Fitting a nanobody to an acidic, partly oily surface on HigA

How does a protein grip a surface where carboxylates sit beside oily side chains? Covering the oily groups releases water, but covering a charge is costly unless something replaces the water it loses. That was the problem posed by this helical site on a HigA family addiction module antidote protein from an unclassified Gordonia. All the structures and binding effects here came from computation, not experiment.

The target sequence: MHQAIHPGEILAEEFMSDLGLSPRQLAGQLGVPVGDVREIIEGRRAISLTMSQRLGKLFNQSETFWLTLQTDHDKEVSARGAGGNVETR

The starting nanobody: QVQLQESGGGLVQSGGSLRLSCAASRNILYFHSLGWYRQAPGNQRELVASISMRGNIKYVDSVKGRFTISRDIAENTVYLQMNSLNPEDTAVYYCKGEIRHKGEKTDYWGKGTQVTVSS

A model of the two together, with the target as the first chain:
């Protein structure tokens, strides 16, 4: 069954892997705990507006690039009727 | 279930312009790359222009300076502005998207739109 693509997968595969960044290195550059980065990459933490702004600045993308991906992911999960374990409270 | 639908092809005189559109059924930010290929009769399909997820743009040499690829995220569409067209640009133009997911690469193709440039 097809799963929605979590923005954390895009972060890990399209950005971090391409640029040779480990979760620890990325967390250091973002100024956040490494656990937050690991949870995002593993699909357990949503990308917040604040995180989207930090990622956008670091990767020279818009402030809302990552938030747009997260919003689209959340809509796709809801449309499929699957309860996601990746929602943040 | 990604679908790509081209539009904007047609008949134009040499020196003219056309703008091609490719509407995607999925948010275009998900594509590792998205772009345009063309195939003239008797030839292999060739890259014309592409834009990557991170915004890097490539053109084949023969269209550089004449064609411009762009995308509109809000409209979920990628465009190819074709200026200074000549008969050698006559071809079927295809939209192509590549999505990478869990280590797998999947290519999606539109059905194509005919561009004919008369002398």
């Amino acid at each position: 069954m097809h799963q929605a693509i979590h923005p954390g997968e895009i972060l890990a595969e399209e950005f971090m892997s391409d640029l040779g960044l480990s979760p620890r290195q990325l967390a250091g550059q973002l100024g956040v705990p490494v656990g937050d980065v690991r949870e995002i990459i593993e699909g357990r933490r949503a990308i917040s507006l604040t995180m989207s702004q930090r990622l956008g600045k670091l990767f020279n993308q818009s402030e809302t690039f990552w938030l747009t991906l997260q919003t689209d992911h959340d809509k796709e999960v809801s449309a499929r009727g699957a309860g996601g374990n990746v929602e943040t409270r | 279930q990604v679908q790509l639908q081209e539009s904007g092809g047609g008949l134009v005189q040499s020196g003219g312009s056309l703008r091609l559109s490719c509407a995607a059924s999925r948010n275009i930010l998900y594509f590792h790359s998205l772009g345009w290929y063309r195939q003239a009769p008797g030839n292999q399909r060739e890259l014309v222009a592409s834009i990557s997820m991170r915004g890097n743009i490539k053109y084949v040499d023969s269209v550089k300076g004449r064609f411009t690829i762009s995308r509109d995220i809000a409209e979920n569409t990628v465009y190819l502005q074709m200026n200074s067209l000549n008969p050698e640009d006559t071809a079927v133009y295809y939209c192509k998207g590549e999505i990478r997911h869990k280590g797998e690469k999947t290519d999606y193709w539109g059905k194509g739109t005919q561009v004919t440039v008369s002398s």

Numbering ran sequentially along each chain. A script chose the substitutions, all in the binder, and each candidate was compared with the parent, the best design so far. Only an improvement replaced the parent.

We began with R to L at position 54, in CDR2, and my read of the prediction was a loss in affinity. The arginine had rested against target F15 and formed a salt bridge with D18. Leucine kept the ring contact but offered the acid nothing, which likely explained the loss.

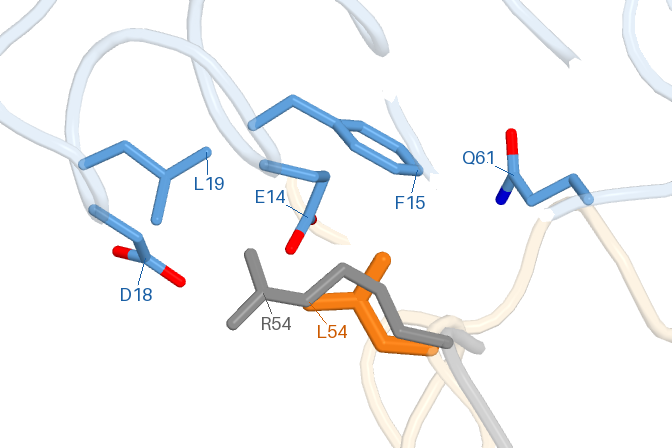
R to L at position 54 near target F15 and D18, with the old side chain gray, the new one orange and target residues blue. Here and below, any dashes link polar atoms that lie close in one sampled model; the text goes by what most predictions agree on, which may be fewer bonds.

R to A at position 26, Y to T at 30, R to K at 54 and H to L at 101 were evaluated together, and the predicted call was unfavorable. Lysine preserved the bridge to target D18, but alanine gave up one to E76, and leucine lost a hydrogen bond to E9. In CDR1, threonine no longer reached target I5, L69, D72 or H73 as tyrosine had. The blame could not be divided.

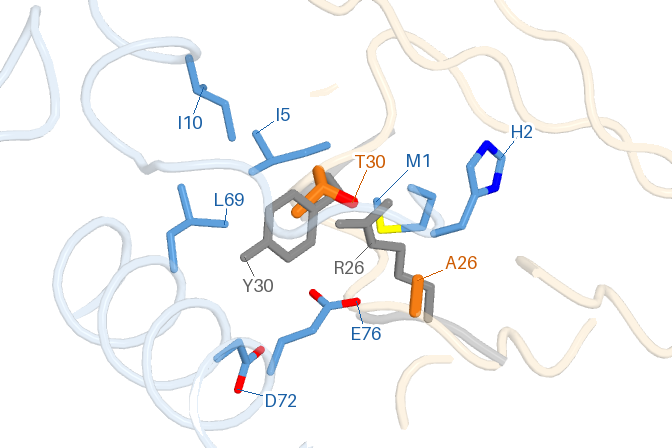
Y to T at position 30 and R to A at 26, with target M1, I5, I10, L69, D72 and E76.

Owing to N to L at position 27, L to F at 29, Y to N at 30 and R to S at 54, the modelled complex weakened greatly. No reliable binding arrangement emerged. Removing both the buried-looking tyrosine and the partner for target D18 may have been too much, though neither was isolated here.

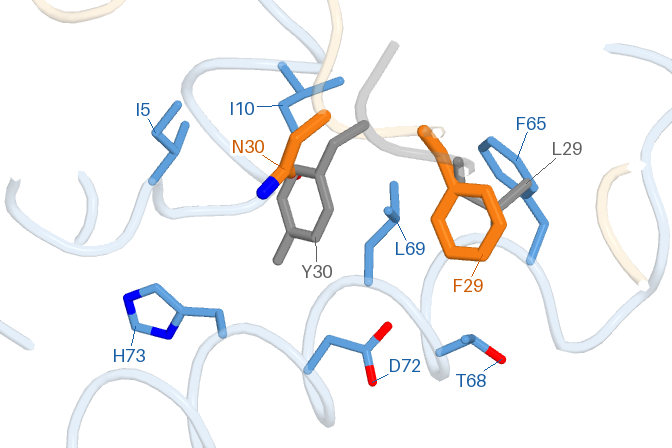
Y to N at position 30 and L to F at 29, with target I5, I10, F65, L69 and D72.

Provided with L to S at position 29 alone, the binder was expected to keep about the same hold. Leucine had lain against target F65, T68 and L69, and serine still touched F65 and L69. A large oily group seemed dispensable at this CDR1 position.

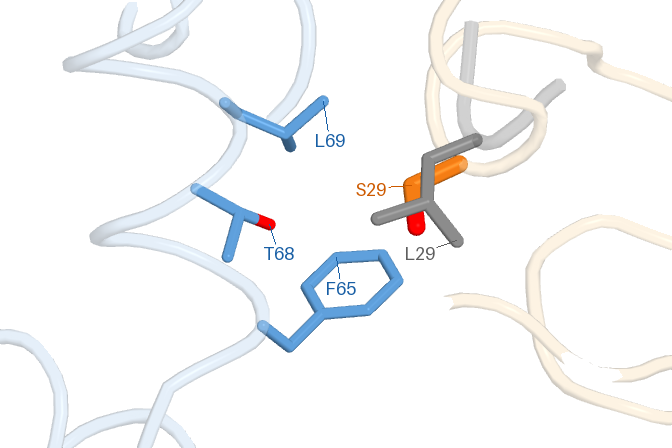
L to S at position 29, with target F65, T68 and L69.

Bearing R to Y at position 26, the binder was predicted to bind with essentially unchanged strength. The salt bridge to target E76 gave way to packing against H2. Either that bridge was worth little or the new contact made up for it.

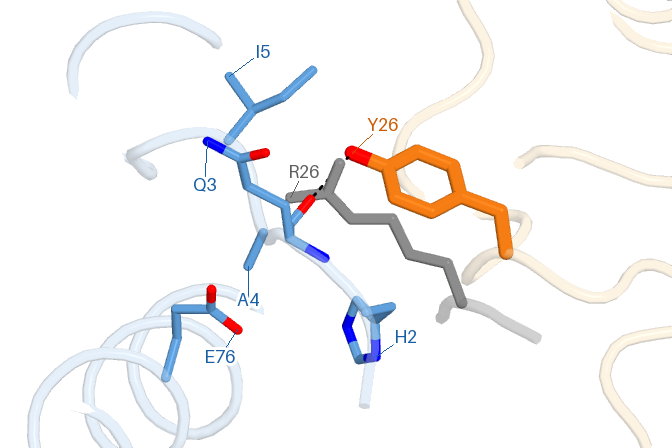
R to Y at position 26, with target H2 and E76.

The computed effect of R to V at position 54 was negative. Like leucine, valine touched target F15 but left D18 unpaired, and binder L29 again slipped off target T68. The shared result suggested that the acid needed a positive partner.

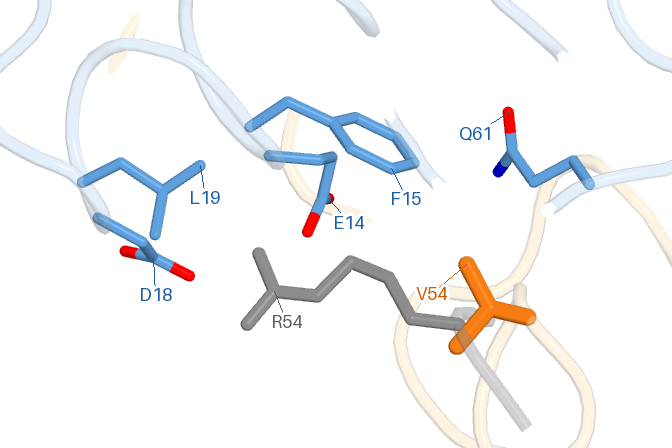
R to V at position 54, with target F15 and D18.

For K to R at position 102, in CDR3, I read the prediction as no real difference. A hydrogen bond to target Q3 disappeared, while the bond from the binder's backbone to E9, available to either residue, survived.

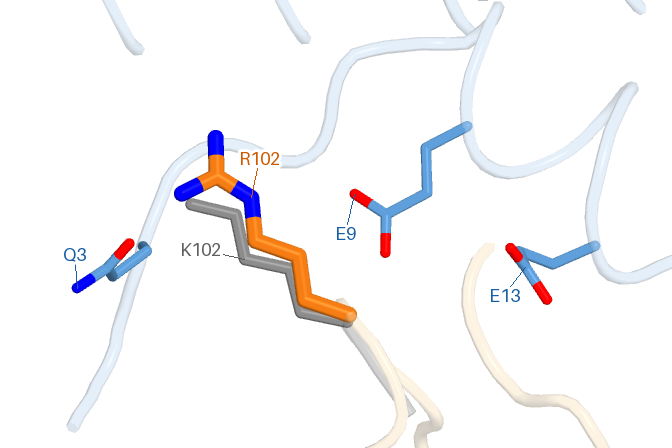
K to R at position 102, with target Q3 and E9.

Y to F at position 30 was evaluated, and the computed call was neutral. Phenylalanine lost the hydrogen bonds to target D72 and the backbone of L69 and H73, yet still nestled against I5, I10, L69 and D72. The ring apparently mattered more than the hydroxyl, whose bonds may only have repaid the cost of leaving water.

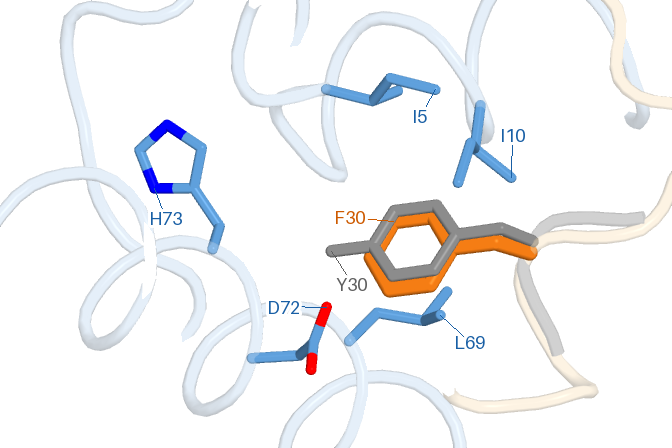
Y to F at position 30, with target I5, I10, L69, D72 and H73.

With R to K at position 100, the modelled complex stayed about as stable as before. Both side chains only grazed the target around E9 and E14, and both were positive. A new bond from the backbone of binder G103 to target E13 brought no evident benefit.

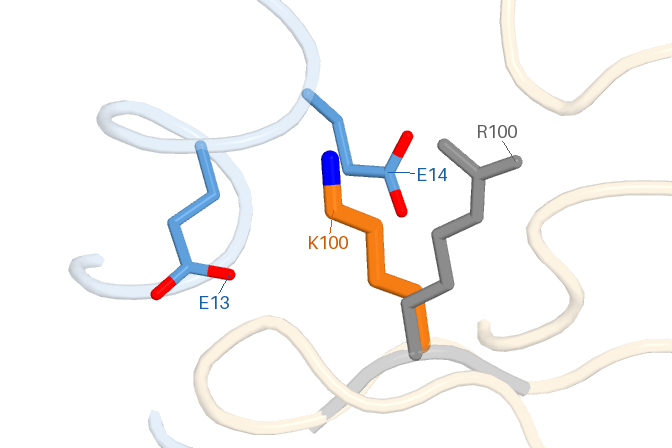
R to K at position 100, with target E13 and E14.

Given H to G at position 32, R to P at 54, I to V at 99 and G to D at 103, the predicted hold loosened sharply. The binder found no dependable placement. These substitutions removed the partners of target E14 and D18, added an acid facing an acidic surface, and could have distorted the loops. Any of those might have contributed.

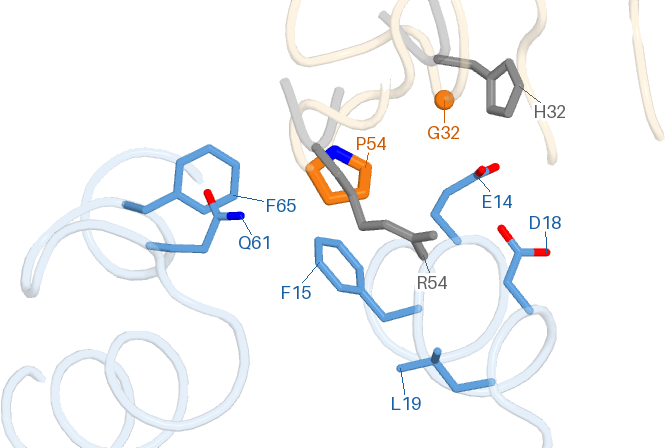
R to P at position 54 and H to G at 32, with target E14, F15 and D18.

Carrying M to V at position 53, the binder was predicted to bind more strongly. Methionine had touched target I10 and E14, whereas valine sat against E14 and F15. Elsewhere, binder N27 gained a hydrogen bond to target T68, and binder R54 settled against E14. The shorter, branched side chain perhaps let CDR2 seat better. This candidate became the parent.

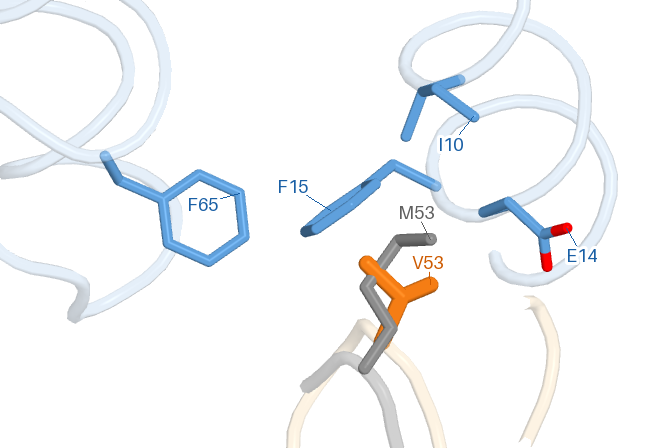
M to V at position 53, with target I10, E14 and F15.

On this parent, the computed effect of K to R at position 102 was neutral. The backbone bond to target E9 persisted, and binder V53 lost its touch on F15 without apparent cost.

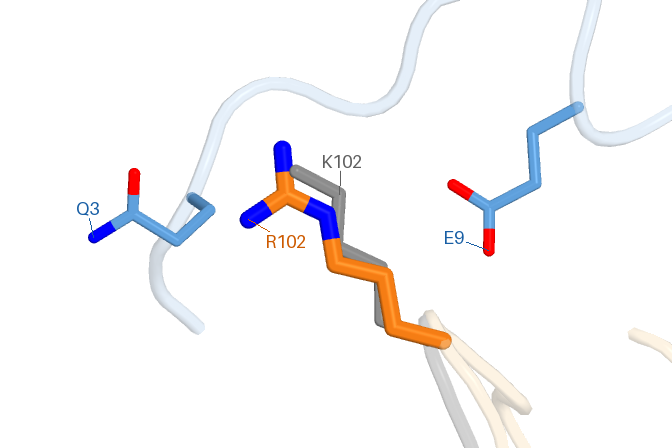
K to R at position 102, with target Q3 and E9.

My read on L to H at position 29, V to I at 53, I to T at 99 and H to N at 101 was a large predicted loss in affinity. Histidine retained the contacts with target F65 and L69, but isoleucine traded F15 for F65, and asparagine abandoned E9. Threonine made no lasting contact. Poorer seating of CDR2 and the lost hydrogen bond to E9 were both plausible causes.

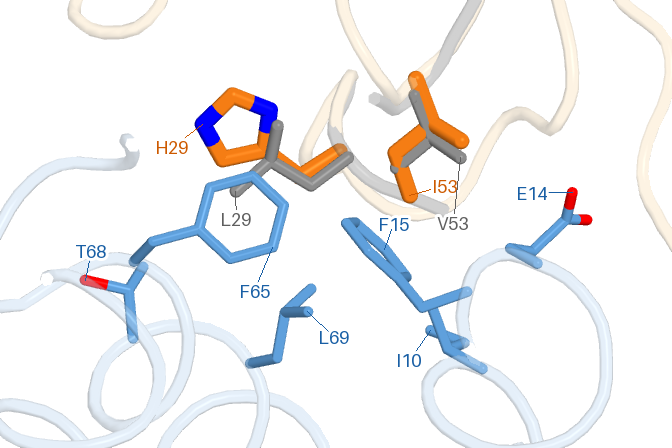
V to I at position 53 and L to H at 29, with target E14, F15, F65 and L69.

R to L at position 26 and H to R at 32 were evaluated as a pair, and the predicted call was favorable. Position 26 had no stable contact before or after. At 32, in CDR1, a hydrogen bond to target E14 became a salt bridge. Arginine holds its charge more reliably than histidine, making this the likelier source of the gain, though it was never tested alone. Both substitutions were carried forward.

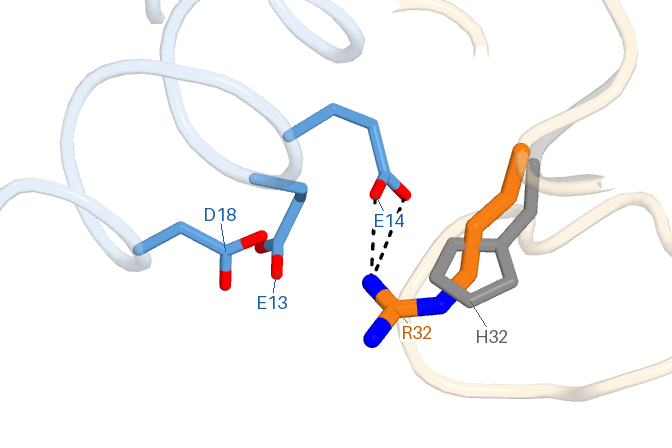
H to R at position 32, with target E13, E14 and D18.

With K to R at position 102 tried on the new parent, the modelled complex remained much as it was. Once more, the only contact ran from the backbone to target E9.

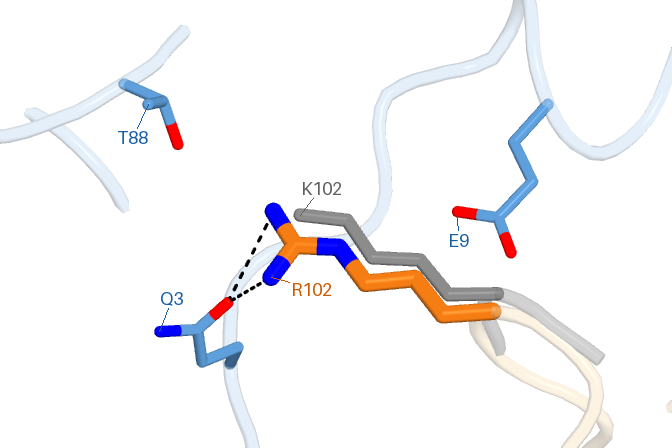
K to R at position 102, with target Q3 and E9.

Provided with R to M at position 54, N to R at 56, K to R at 102 and K to I at 105, the binder was expected to tighten its hold. Methionine gave up the salt bridge but lay along target F15, D18 and L19, keeping a backbone bond to Q61. The new arginine at 56, where asparagine had been idle, took over the bridge to D18. Unlike the leucine and valine candidates, then, this one left the acid paired.

Position 102 kept its backbone bond and 105 stayed out of contact. Binder R100 also gained a bridge to target E13, and binder framework residue I73 met F65. No single substitution could claim the gain, and all four entered the parent.

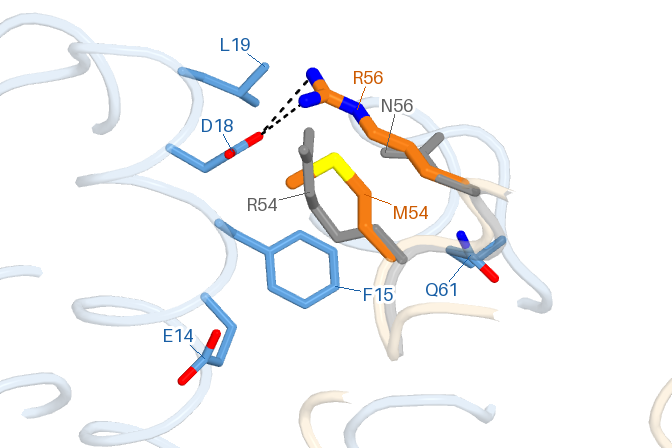
R to M at position 54 and N to R at 56, with target F15, D18, L19 and Q61.

Bearing V to M at position 53 and Y to L at 108, the binder was predicted to bind far less strongly. Methionine touched the same target residues as valine, I10, E14 and F15, but binder N27 lost its bond to T68 and binder M54 left D18. Position 108 had no regular contact either way. Crowding at 53 fitted the earlier result, although an indirect effect of 108 remained possible.

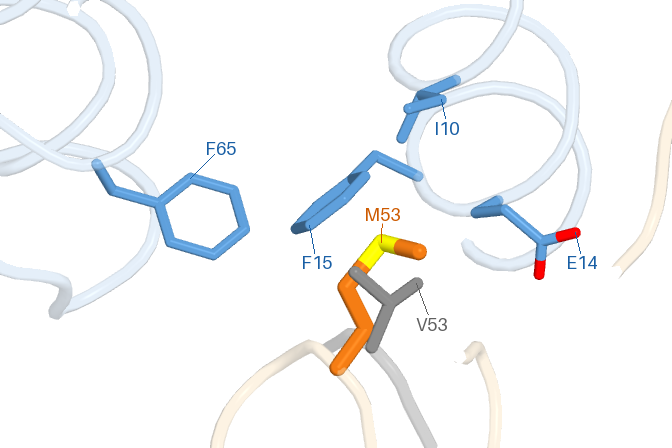
V to M at position 53, with target I10, E14 and F15.

The computed effect of R to E at position 100 was strongly negative. In this parent the arginine bridged target E13 and E14, and glutamate put a like charge beside both. Binder R32 also lost its bridge to E14. Repulsion was the natural explanation, consistent with the earlier tolerance of lysine.

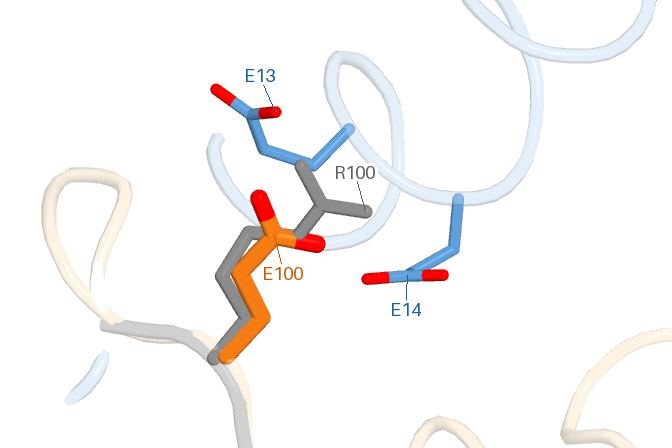
R to E at position 100, with target E13 and E14.

On V to L at position 53, my read of the prediction was a loss in affinity. Leucine left target I10 for F65, while binder N27 lost target T68 and binder I73 lost F65. As with methionine and isoleucine, extra bulk may have displaced the neighbors.

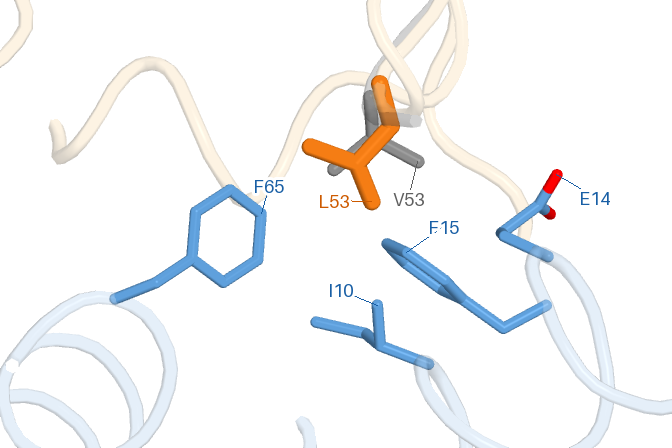
V to L at position 53, with target I10, E14, F15 and F65.

The best design overall therefore carried L26, R32, V53, M54, R56, R102 and I105. It was predicted to bind far better than the start, with a confidently modelled interface.

Its sequence: QVQLQESGGGLVQSGGSLRLSCAASLNILYFRSLGWYRQAPGNQRELVASISVMGRIKYVDSVKGRFTISRDIAENTVYLQMNSLNPEDTAVYYCKGEIRHRGEITDYWGKGTQVTVSS

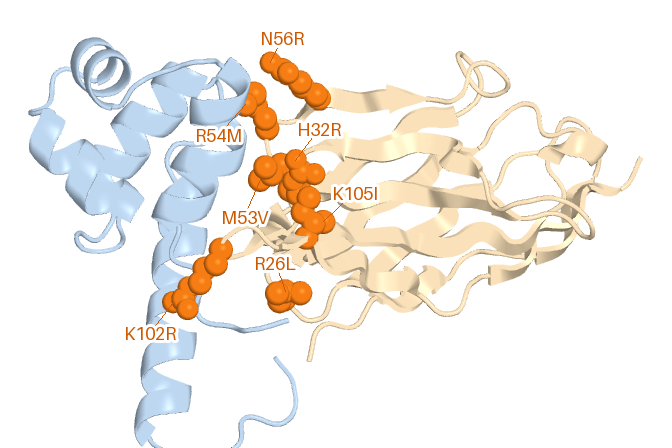
The whole final complex, with the target pale blue, the binder pale orange and side chains that differ from the start as orange spheres.

What did this target want? The predictions favored positive side chains facing its acids: arginine at binder position 32 for E14, at 100 for E13 and E14, and a partner for D18 from either 54 or 56. On the oily patches, they favored an aromatic ring at 30 against I5, I10 and L69, a compact valine at 53 beside I10 and F15, and methionine at 54 along F15 and L19 when arginine at 56 covered the acid. Binder N27 and H101 supplied hydrogen bonds to target T68 and E9, though neither was tested alone, while positions 26, 29 and 102 tolerated the single substitutions tried. The predictions argued against leaving D18 unpaired, enlarging position 53 or placing an acid at 100, and, less certainly, against giving up the ring at 30.